Mutations in a nanobody against a bacterial oxidoreductase

The target is a bacterial oxidoreductase: MLGEGLAGSTGPEEHGALSGGPRHGRPEATNREATMATTHVDLRSMPGTQAATGWAGGHTVTVDRAVGVAGGAGLGFNGGQLLALAIGGCFCNDLHYTAHAMGVILTEVSVSVEVDFIGDPLMATGARLTAQVSALPRDVDIEDLINQAFAVSTVGNSLRRGVHVELAAA

The starting nanobody, numbered sequentially along its chain: QVQLQESGGGLVEAGGSLRLSCLGSGLISSLAITGWFRQAPGKEREFVASIRSSGGSTNYADSVKGRFTISRDNAKNTVYLQMSSLKPEDTAVYYCAGRRDYFRQVWGQGTQVTVSS

Here is the predicted structure of the unmutated complex.
């Protein structure tokens, strides 16, 4: 969605460094777009615990299991919570992307996500989002804004389609 | 300590309907979520539908949306799967499963559903 028009502008010179918004037609190198299309996260054990620190660039989270679950100490998110957070976090950003495209400012965003897990092996079988959103100007159709954001949400759409996951050789 | 027992399977013509029941030997509402899975010969077991004990929220596999309905009757301690507009591709052994928490799941023994052309 944010890639409208920018991908076709490549060259040795960049347009002026107008950093005020992604909607300005600055040229970007095609190779850089392909490189930025991949998200990378590393995780490493926290010494003295069974928890791990994960990071993406300058951002970190701690992962663990609940207290008493197979040696977990409750020091961070478990995998199911991270899946719910990915769904909700992506949607929160999509609300702001949608609002920006509409010329609207969101003044309150509250999102709840529930994910059900059942089966052997245990797997996610459904997820539900709810959202409460306030915006300026006050005559904005909030329901329409939410529906548009939901329709374009990358994590939601990826899960609906299914994503291949493999264990690669080290 | 809940045990699950399916019933209601059988032979049905394509386009027909069938209702499966999952009876608990303990309170089925003590399971956080109860659901149906199915396994056709030579295929992996797949999710069909689920229902929460709290709030009654339901989820369905895309292949059955609009045709199958999961429901619960707490007075009868039973979870149902109402199947309509059945297709030969719905032929499978249907399993009821419930999850109490991360480690504790219970499964029924399965009931055969056969949909003839």
């Amino acid at each position: 969605m944010l890639g409208e028009g920018l991908a076709g502008s490549t060259g040795p010179e960049e347009h002026g460094a107008l950093s005020g918004g992604p909607r300005h037609g600055r040229p970007e190198a095609t190779n850089r777009e392909a490189t930025m299309a991949t998200t990378h996260v590393d995780l490493r054990s926290m010494p003295g615990t069974q928890a791990a620190t994960g990071w993406a660039g300058g951002h970190t989270v701690t992962v663990d299991r609940a207290v008493g679950v197979a040696g977990g100490a409750g020091l961070g998110f478990n995998g199911g919570q991270l899946l719910a957070l990915a769904i909700g976090g992506c949607f929160c950003n999509d609300l702001h992307y949608t609002a920006h495209a509409m010329g609207v400012i969101l003044t309150e965003v509250s999102v709840s996500v529930e994910v059900d897990f059942i089966g052997d092996p245990l797997m996610a079988t459904g997820a539900r989002l709810t959202a409460q959103v306030s915006a300026l100007p006050r005559d904005v159709d909030i329901e329409d804004l939410i529906n548009q954001a939901f329709a374009v949400s990358t994590v939601g759409n990826s899960l609906r389609r299914g994503v291949h996951v493999e264990l690669a050789a080290a | 300590q809940v045990q699950l027992q399916e019933s209601g399977g059988g032979l049905v013509e394509a386009g027909g309907s069938l209702r499966l029941s999952c009876l608990g030997s303990g309170l089925i509402s003590s399971l956080a979520i109860t659901g149906w899975f199915r396994q056709a010969p030579g295929k992996e077991r797949e999710f069909v539908a689920s229902i929460r004990s709290s709030g009654g929220s339901t989820n369905y596999a895309d292949s059955v949306k609009g045709r199958f309905t999961i429901s619960r009757d707490n007075a009868k301690n039973t979870v149902y799967l109402q199947m309509s507009s059945l297709k030969p591709e719905d032929t499978a052994v249907y399993y009821c499963a419930g999850r109490r928490d991360y480690f504790r799941q219970v499964w029924g023994q399965g009931t055969q559903v056969t949909v003839s052309s």

All structures and outcomes here are computed predictions, with no binding measurements behind them.

What does p.Arg52Gln + p.Arg99Val do to the starting design, the first reference? The variant scores far below it. In the reference, CDR2 residue Arg52 forms salt bridges with target Glu114 and Asp116, while CDR3 residue Arg99 hydrogen-bonds to the backbone of target Phe117 and lies against Phe117, Ile118 and Leu122. The variant cannot be placed reliably on the target. Shorter, neutral side chains probably sacrifice these bonds, though neither mutation can be blamed separately.

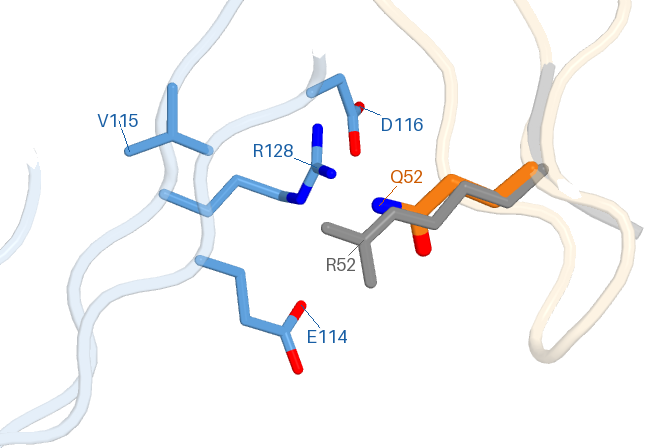
The p.Arg52Gln variant overlaid on the earlier pose, with the old side chain gray, the new one orange and target Glu114, Val115, Asp116 and Arg128 blue. Only one of the repeated predictions is pictured each time, with dashes for its possible hydrogen bonds; the text goes by what most predictions agree on, which may be fewer bonds.

How does p.Gln105Met fare in CDR3? It scores far below the reference. The nanobody's Gln105 hydrogen-bonds to the backbone of target Gly119. Methionine is similar in length but has no amide to donate that bond, which may be why no dependable binding arrangement emerges.

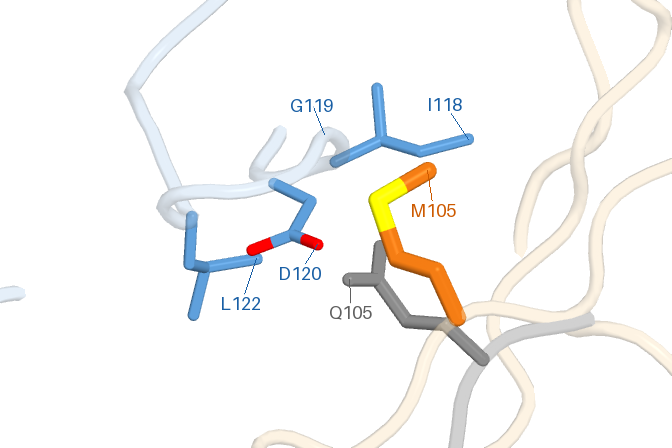
The p.Gln105Met variant on the earlier pose, near target Ile118, Gly119, Asp120 and Leu122.

What follows from p.Gly35Arg in CDR1? The design scores far below the reference, which remains the starting sequence. Nanobody Gly35 only grazes target Ile118, and the variant's position on the target is uncertain. A long, charged side chain probably fits poorly beside this hydrophobic residue.

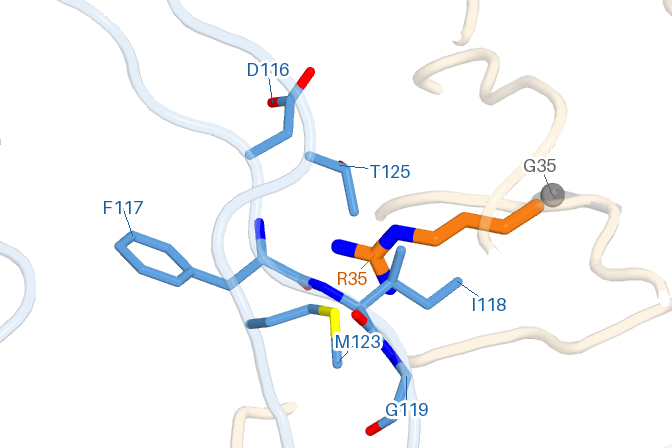
The p.Gly35Arg variant on the earlier pose, with target residues including Asp116, Ile118 and Thr125.

Where does p.Ser50Asp in CDR2 land? It scores above the reference and replaces it. Serine makes only slight contact with target Thr125, whereas aspartate hydrogen-bonds to it. Nanobody Asn59 also settles against Thr125, while Arg52 stops packing against target Glu114 but keeps the salt bridge. The gains apparently outweigh placing a negative charge near target Asp116.

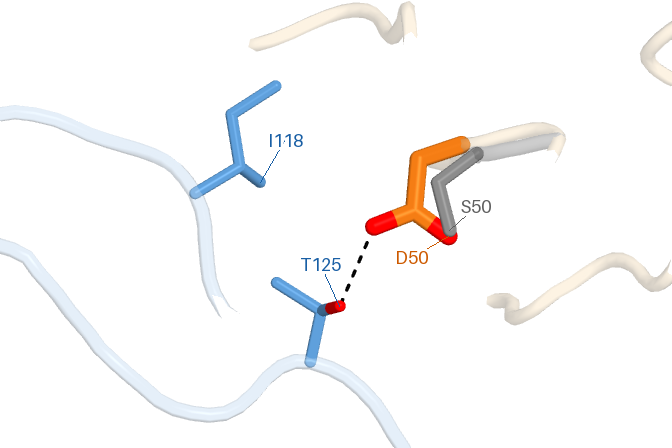
A close-up of p.Ser50Asp with target Ile118 and Thr125.

With Asp50 in place, what comes of p.Arg52Lys + p.Asn59His in CDR2? The pair scores far below the reference. Lys52 keeps the salt bridges to target Glu114 and Asp116 without arginine's close approach to the like-charged Arg128. His59 loses asparagine's hydrogen bond to target Arg128, keeps its contacts with Asp116, Thr125 and Gly126, and adds packing and a backbone hydrogen bond at Ala127. These contacts do not explain so large a drop, and either mutation could be responsible.

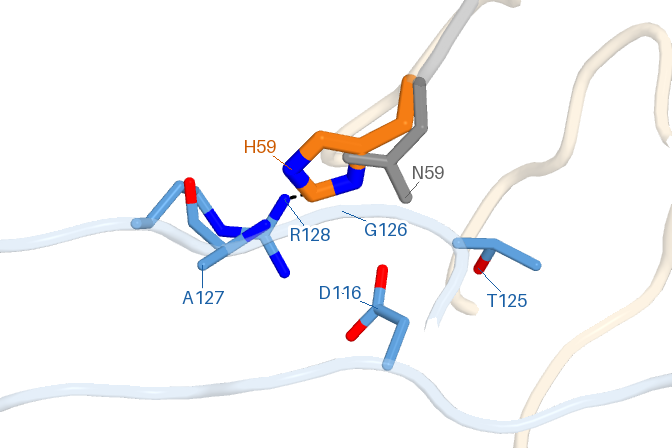
A view of p.Asn59His with target Asp116, Thr125, Gly126, Ala127 and Arg128.

How does CDR3 respond to p.Gly98Arg? This variant scores far below the reference. Nanobody Gly98 just brushes target Ile118, and with arginine there is no trustworthy model of the complex. Added bulk, added charge or lost backbone flexibility could each contribute.

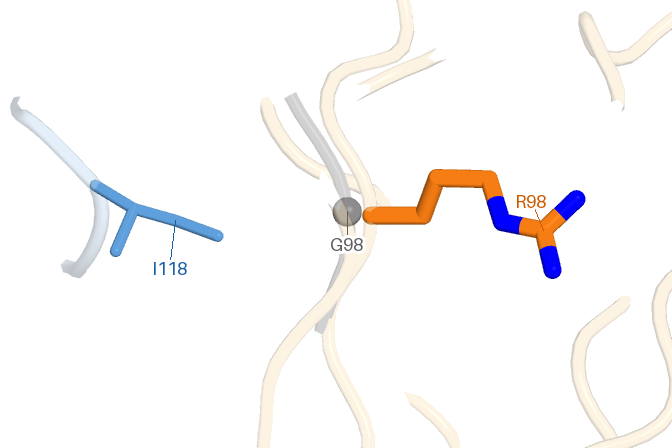
The p.Gly98Arg variant superimposed on the earlier pose, beside target Ile118.

What about p.Gly98Trp at the same position? It too scores far below the reference. Glycine's light contact with target Ile118 again gives way to an uncertain placement. Since tryptophan is neutral, a shortage of room or a need for glycine's flexibility fits both rounds better than charge alone.

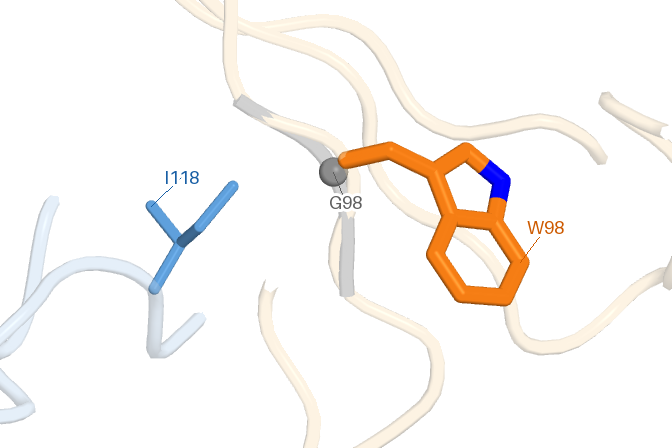
The p.Gly98Trp variant superimposed on the earlier pose, beside target Ile118.

What happens with p.Arg99Met alone? The result scores far below the reference, still the Asp50 design. Methionine could mimic the hydrocarbon stretch of arginine against target Phe117, Ile118 and Leu122, but its side chain cannot donate a hydrogen bond to the Phe117 backbone. The variant finds no reliable fit, suggesting that a long nonpolar chain is not enough.

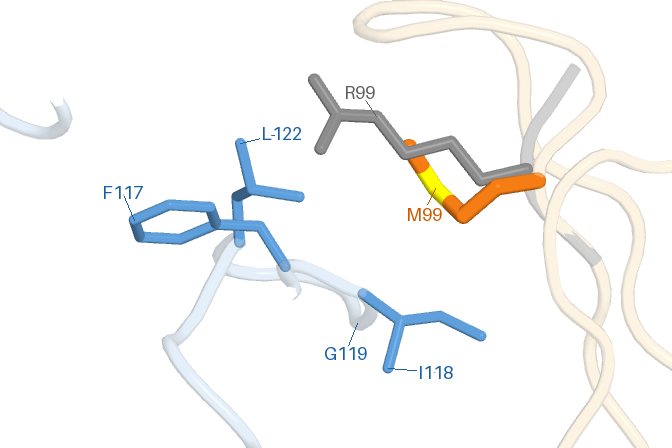
A close-up of p.Arg99Met with target Phe117, Ile118, Gly119 and Leu122.

How does p.Ala32Asn + p.Ser57Trp compare? It scores above the reference, and both mutations carry forward. Position 32 in CDR1 has no consistent target contact before or after. Position 57 in CDR2 rests against target Arg128 in both forms, but an aromatic ring offers a broader surface and a possible cation–pi interaction. That is a plausible source of the gain, although this round does not separate the two mutations.

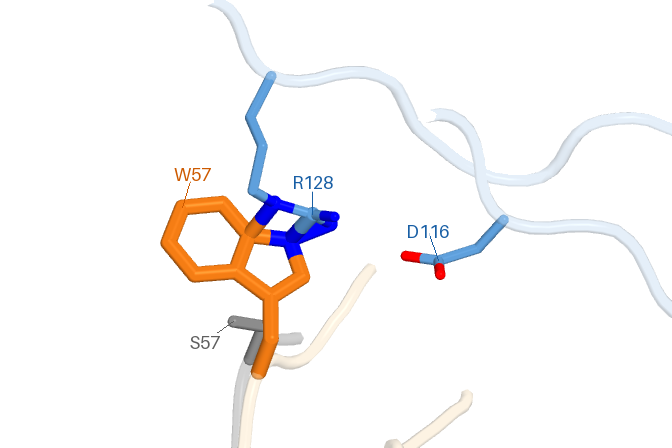
A view of p.Ser57Trp with target Asp116 and Arg128.

What is the effect of p.Trp57Ser + p.Arg99Ala? The combination scores below the reference and is dropped. Ser57 scarcely reaches target Arg128, and Ala99 only skims target Phe117 and Ile118, losing the backbone hydrogen bond and the Leu122 contact. Nanobody Tyr102 also leaves target Val69. Either shortened side chain may contribute, and the contacts do not explain why the drop is milder than with methionine at 99.

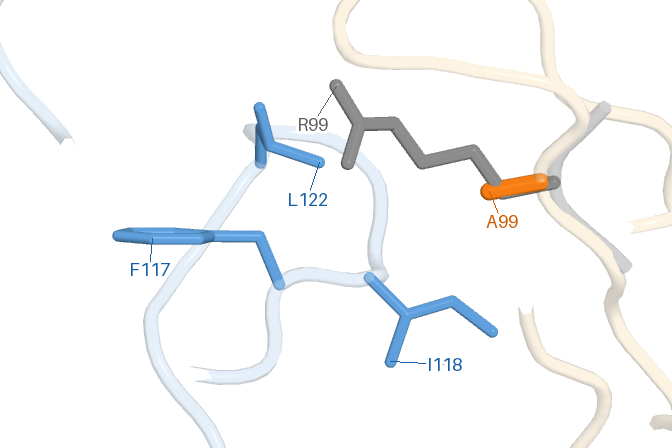
A close-up of p.Arg99Ala with target Phe117, Ile118 and Leu122.

Where does p.Ile33Leu in CDR1 leave the design? It scores about level with the reference, so Ile33 stays. Both isomers pack against target Asp116 and Ile118, suggesting that either hydrophobic shape serves. Nanobody Arg52 is no longer close to the like-charged target Arg128, with no evident benefit.

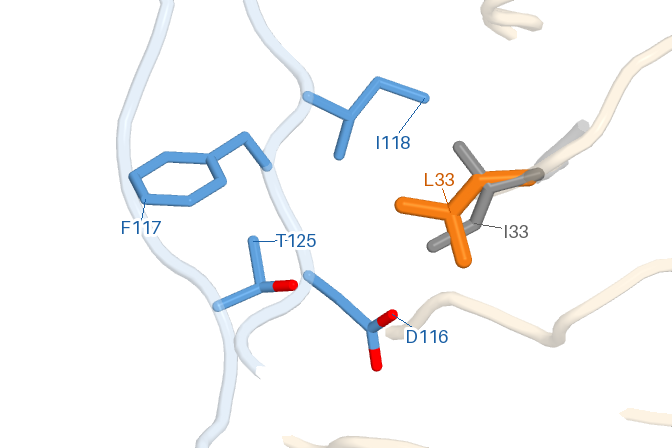
A view of p.Ile33Leu with target Asp116, Phe117, Ile118 and Thr125.

How does p.Trp57Tyr turn out? The variant and the reference score about the same, and Trp57 is retained. Tyrosine lies against target Arg128 as tryptophan does, consistent with either aromatic ring suiting arginine's flat, positively charged end.

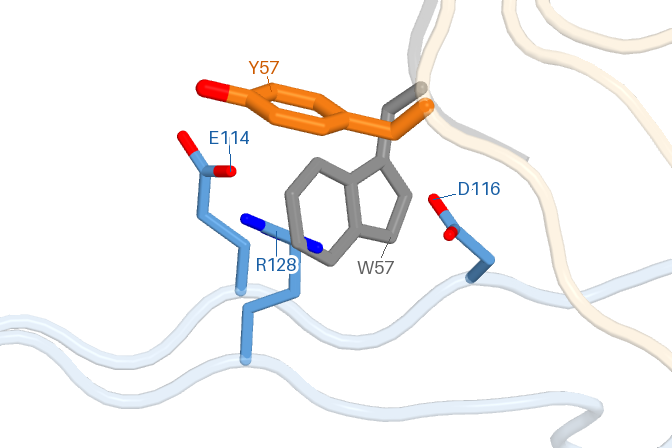
A close-up of p.Trp57Tyr with target Glu114, Asp116 and Arg128.

What does the reversal p.Asp50Ser do now? It scores roughly even with the reference, which keeps Asp50. The hydrogen bond to target Thr125 disappears, as does the one from nanobody Asn59 to target Asp116. Meanwhile, nanobody Trp57 spreads onto target Asp116, Gly126 and Ala127. This packing may compensate, which would explain why aspartate matters less here than it does without Trp57.

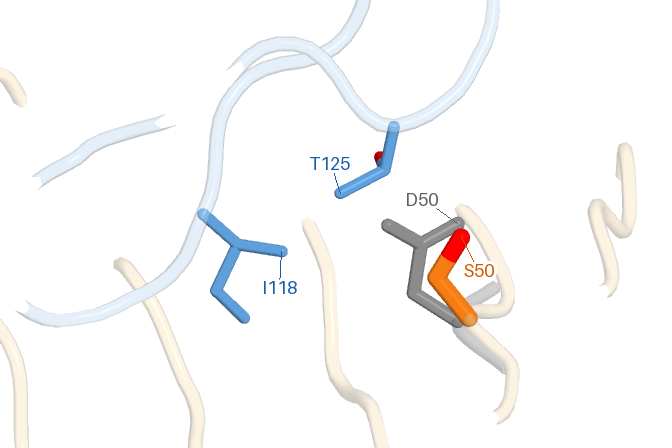
A view of p.Asp50Ser with target Ile118 and Thr125.

What comes of p.Gly55Asp in CDR2? Scoring above the reference, it takes that design's place. Glycine has no lasting target contact, whereas aspartate forms a salt bridge with target Arg128, and nanobody Trp57 gains packing against target Gly126 and Ala127. In exchange, nanobody Arg52 loses its packing against target Asp116, and nanobody Asn59 loses its hydrogen bond to Asp116 and its contact with target Gly126. The new charge pair probably helps outweigh these losses.

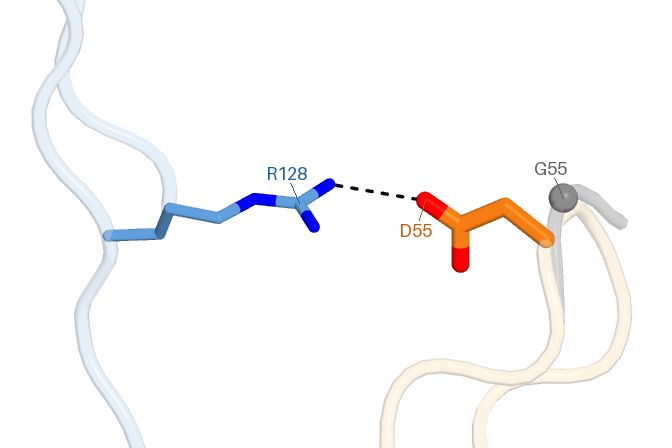
A close-up of p.Gly55Asp with target Arg128.

How does p.Asn59Tyr fare in this background? It scores below the reference, so Asn59 remains. Asparagine lies against target Thr125, while tyrosine touches both Thr125 and Gly126. The contacts leave the decline unexplained, and touching more of the target evidently does not guarantee improvement.

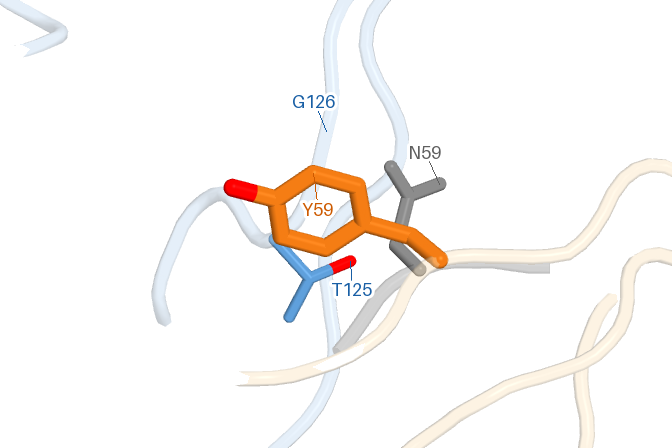
A view of p.Asn59Tyr with target Thr125 and Gly126.

The best design overall carries p.Ala32Asn + p.Ser50Asp + p.Gly55Asp + p.Ser57Trp. It scores far above the starting nanobody, and its interface is predicted with moderate confidence.

Its sequence is: QVQLQESGGGLVEAGGSLRLSCLGSGLISSLNITGWFRQAPGKEREFVADIRSSDGWTNYADSVKGRFTISRDNAKNTVYLQMSSLKPEDTAVYYCAGRRDYFRQVWGQGTQVTVSS

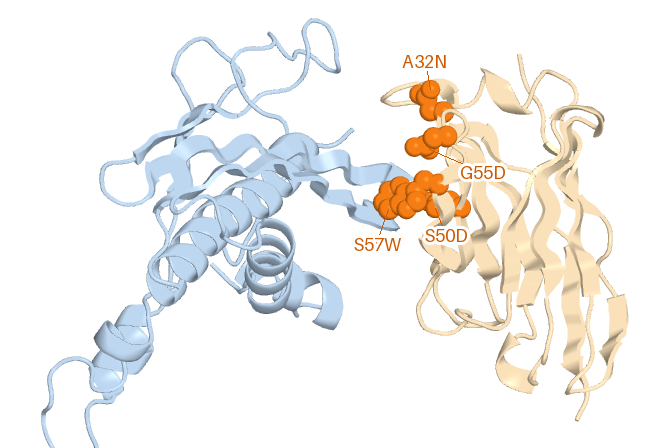
The whole final complex, with the target pale blue, the nanobody pale orange and the side chains that differ from the start as orange spheres.

The predictions favor a binder that covers the target's Phe117 to Leu122 stretch with packing and backbone hydrogen bonds. Nanobody Arg99 and Gln105 supply those bonds, and isoleucine or leucine at 33 covers target Ile118. The nanobody's aromatic Phe37, Phe47, Phe103 and Trp107 lie against target Ile118, Thr125, Val69 and Gly119 respectively, though no round tests them.

In CDR2, the predictions favor complementary charges, with Arg52 facing target Glu114 and Asp116 and Asp55 facing target Arg128. Tryptophan or tyrosine at nanobody position 57 appears to suit that same target arginine. Nanobody Asp50 adds a hydrogen bond to target Thr125, although serine does about as well alongside Asn32 and Trp57.

For predicted binding, the nanobody changes to avoid are large side chains at Gly35 or Gly98, nonpolar replacements for Arg99 or Gln105, and tyrosine at 59. The pairing of Lys52 with His59 is also disfavored, even though it preserves most of the modelled contacts.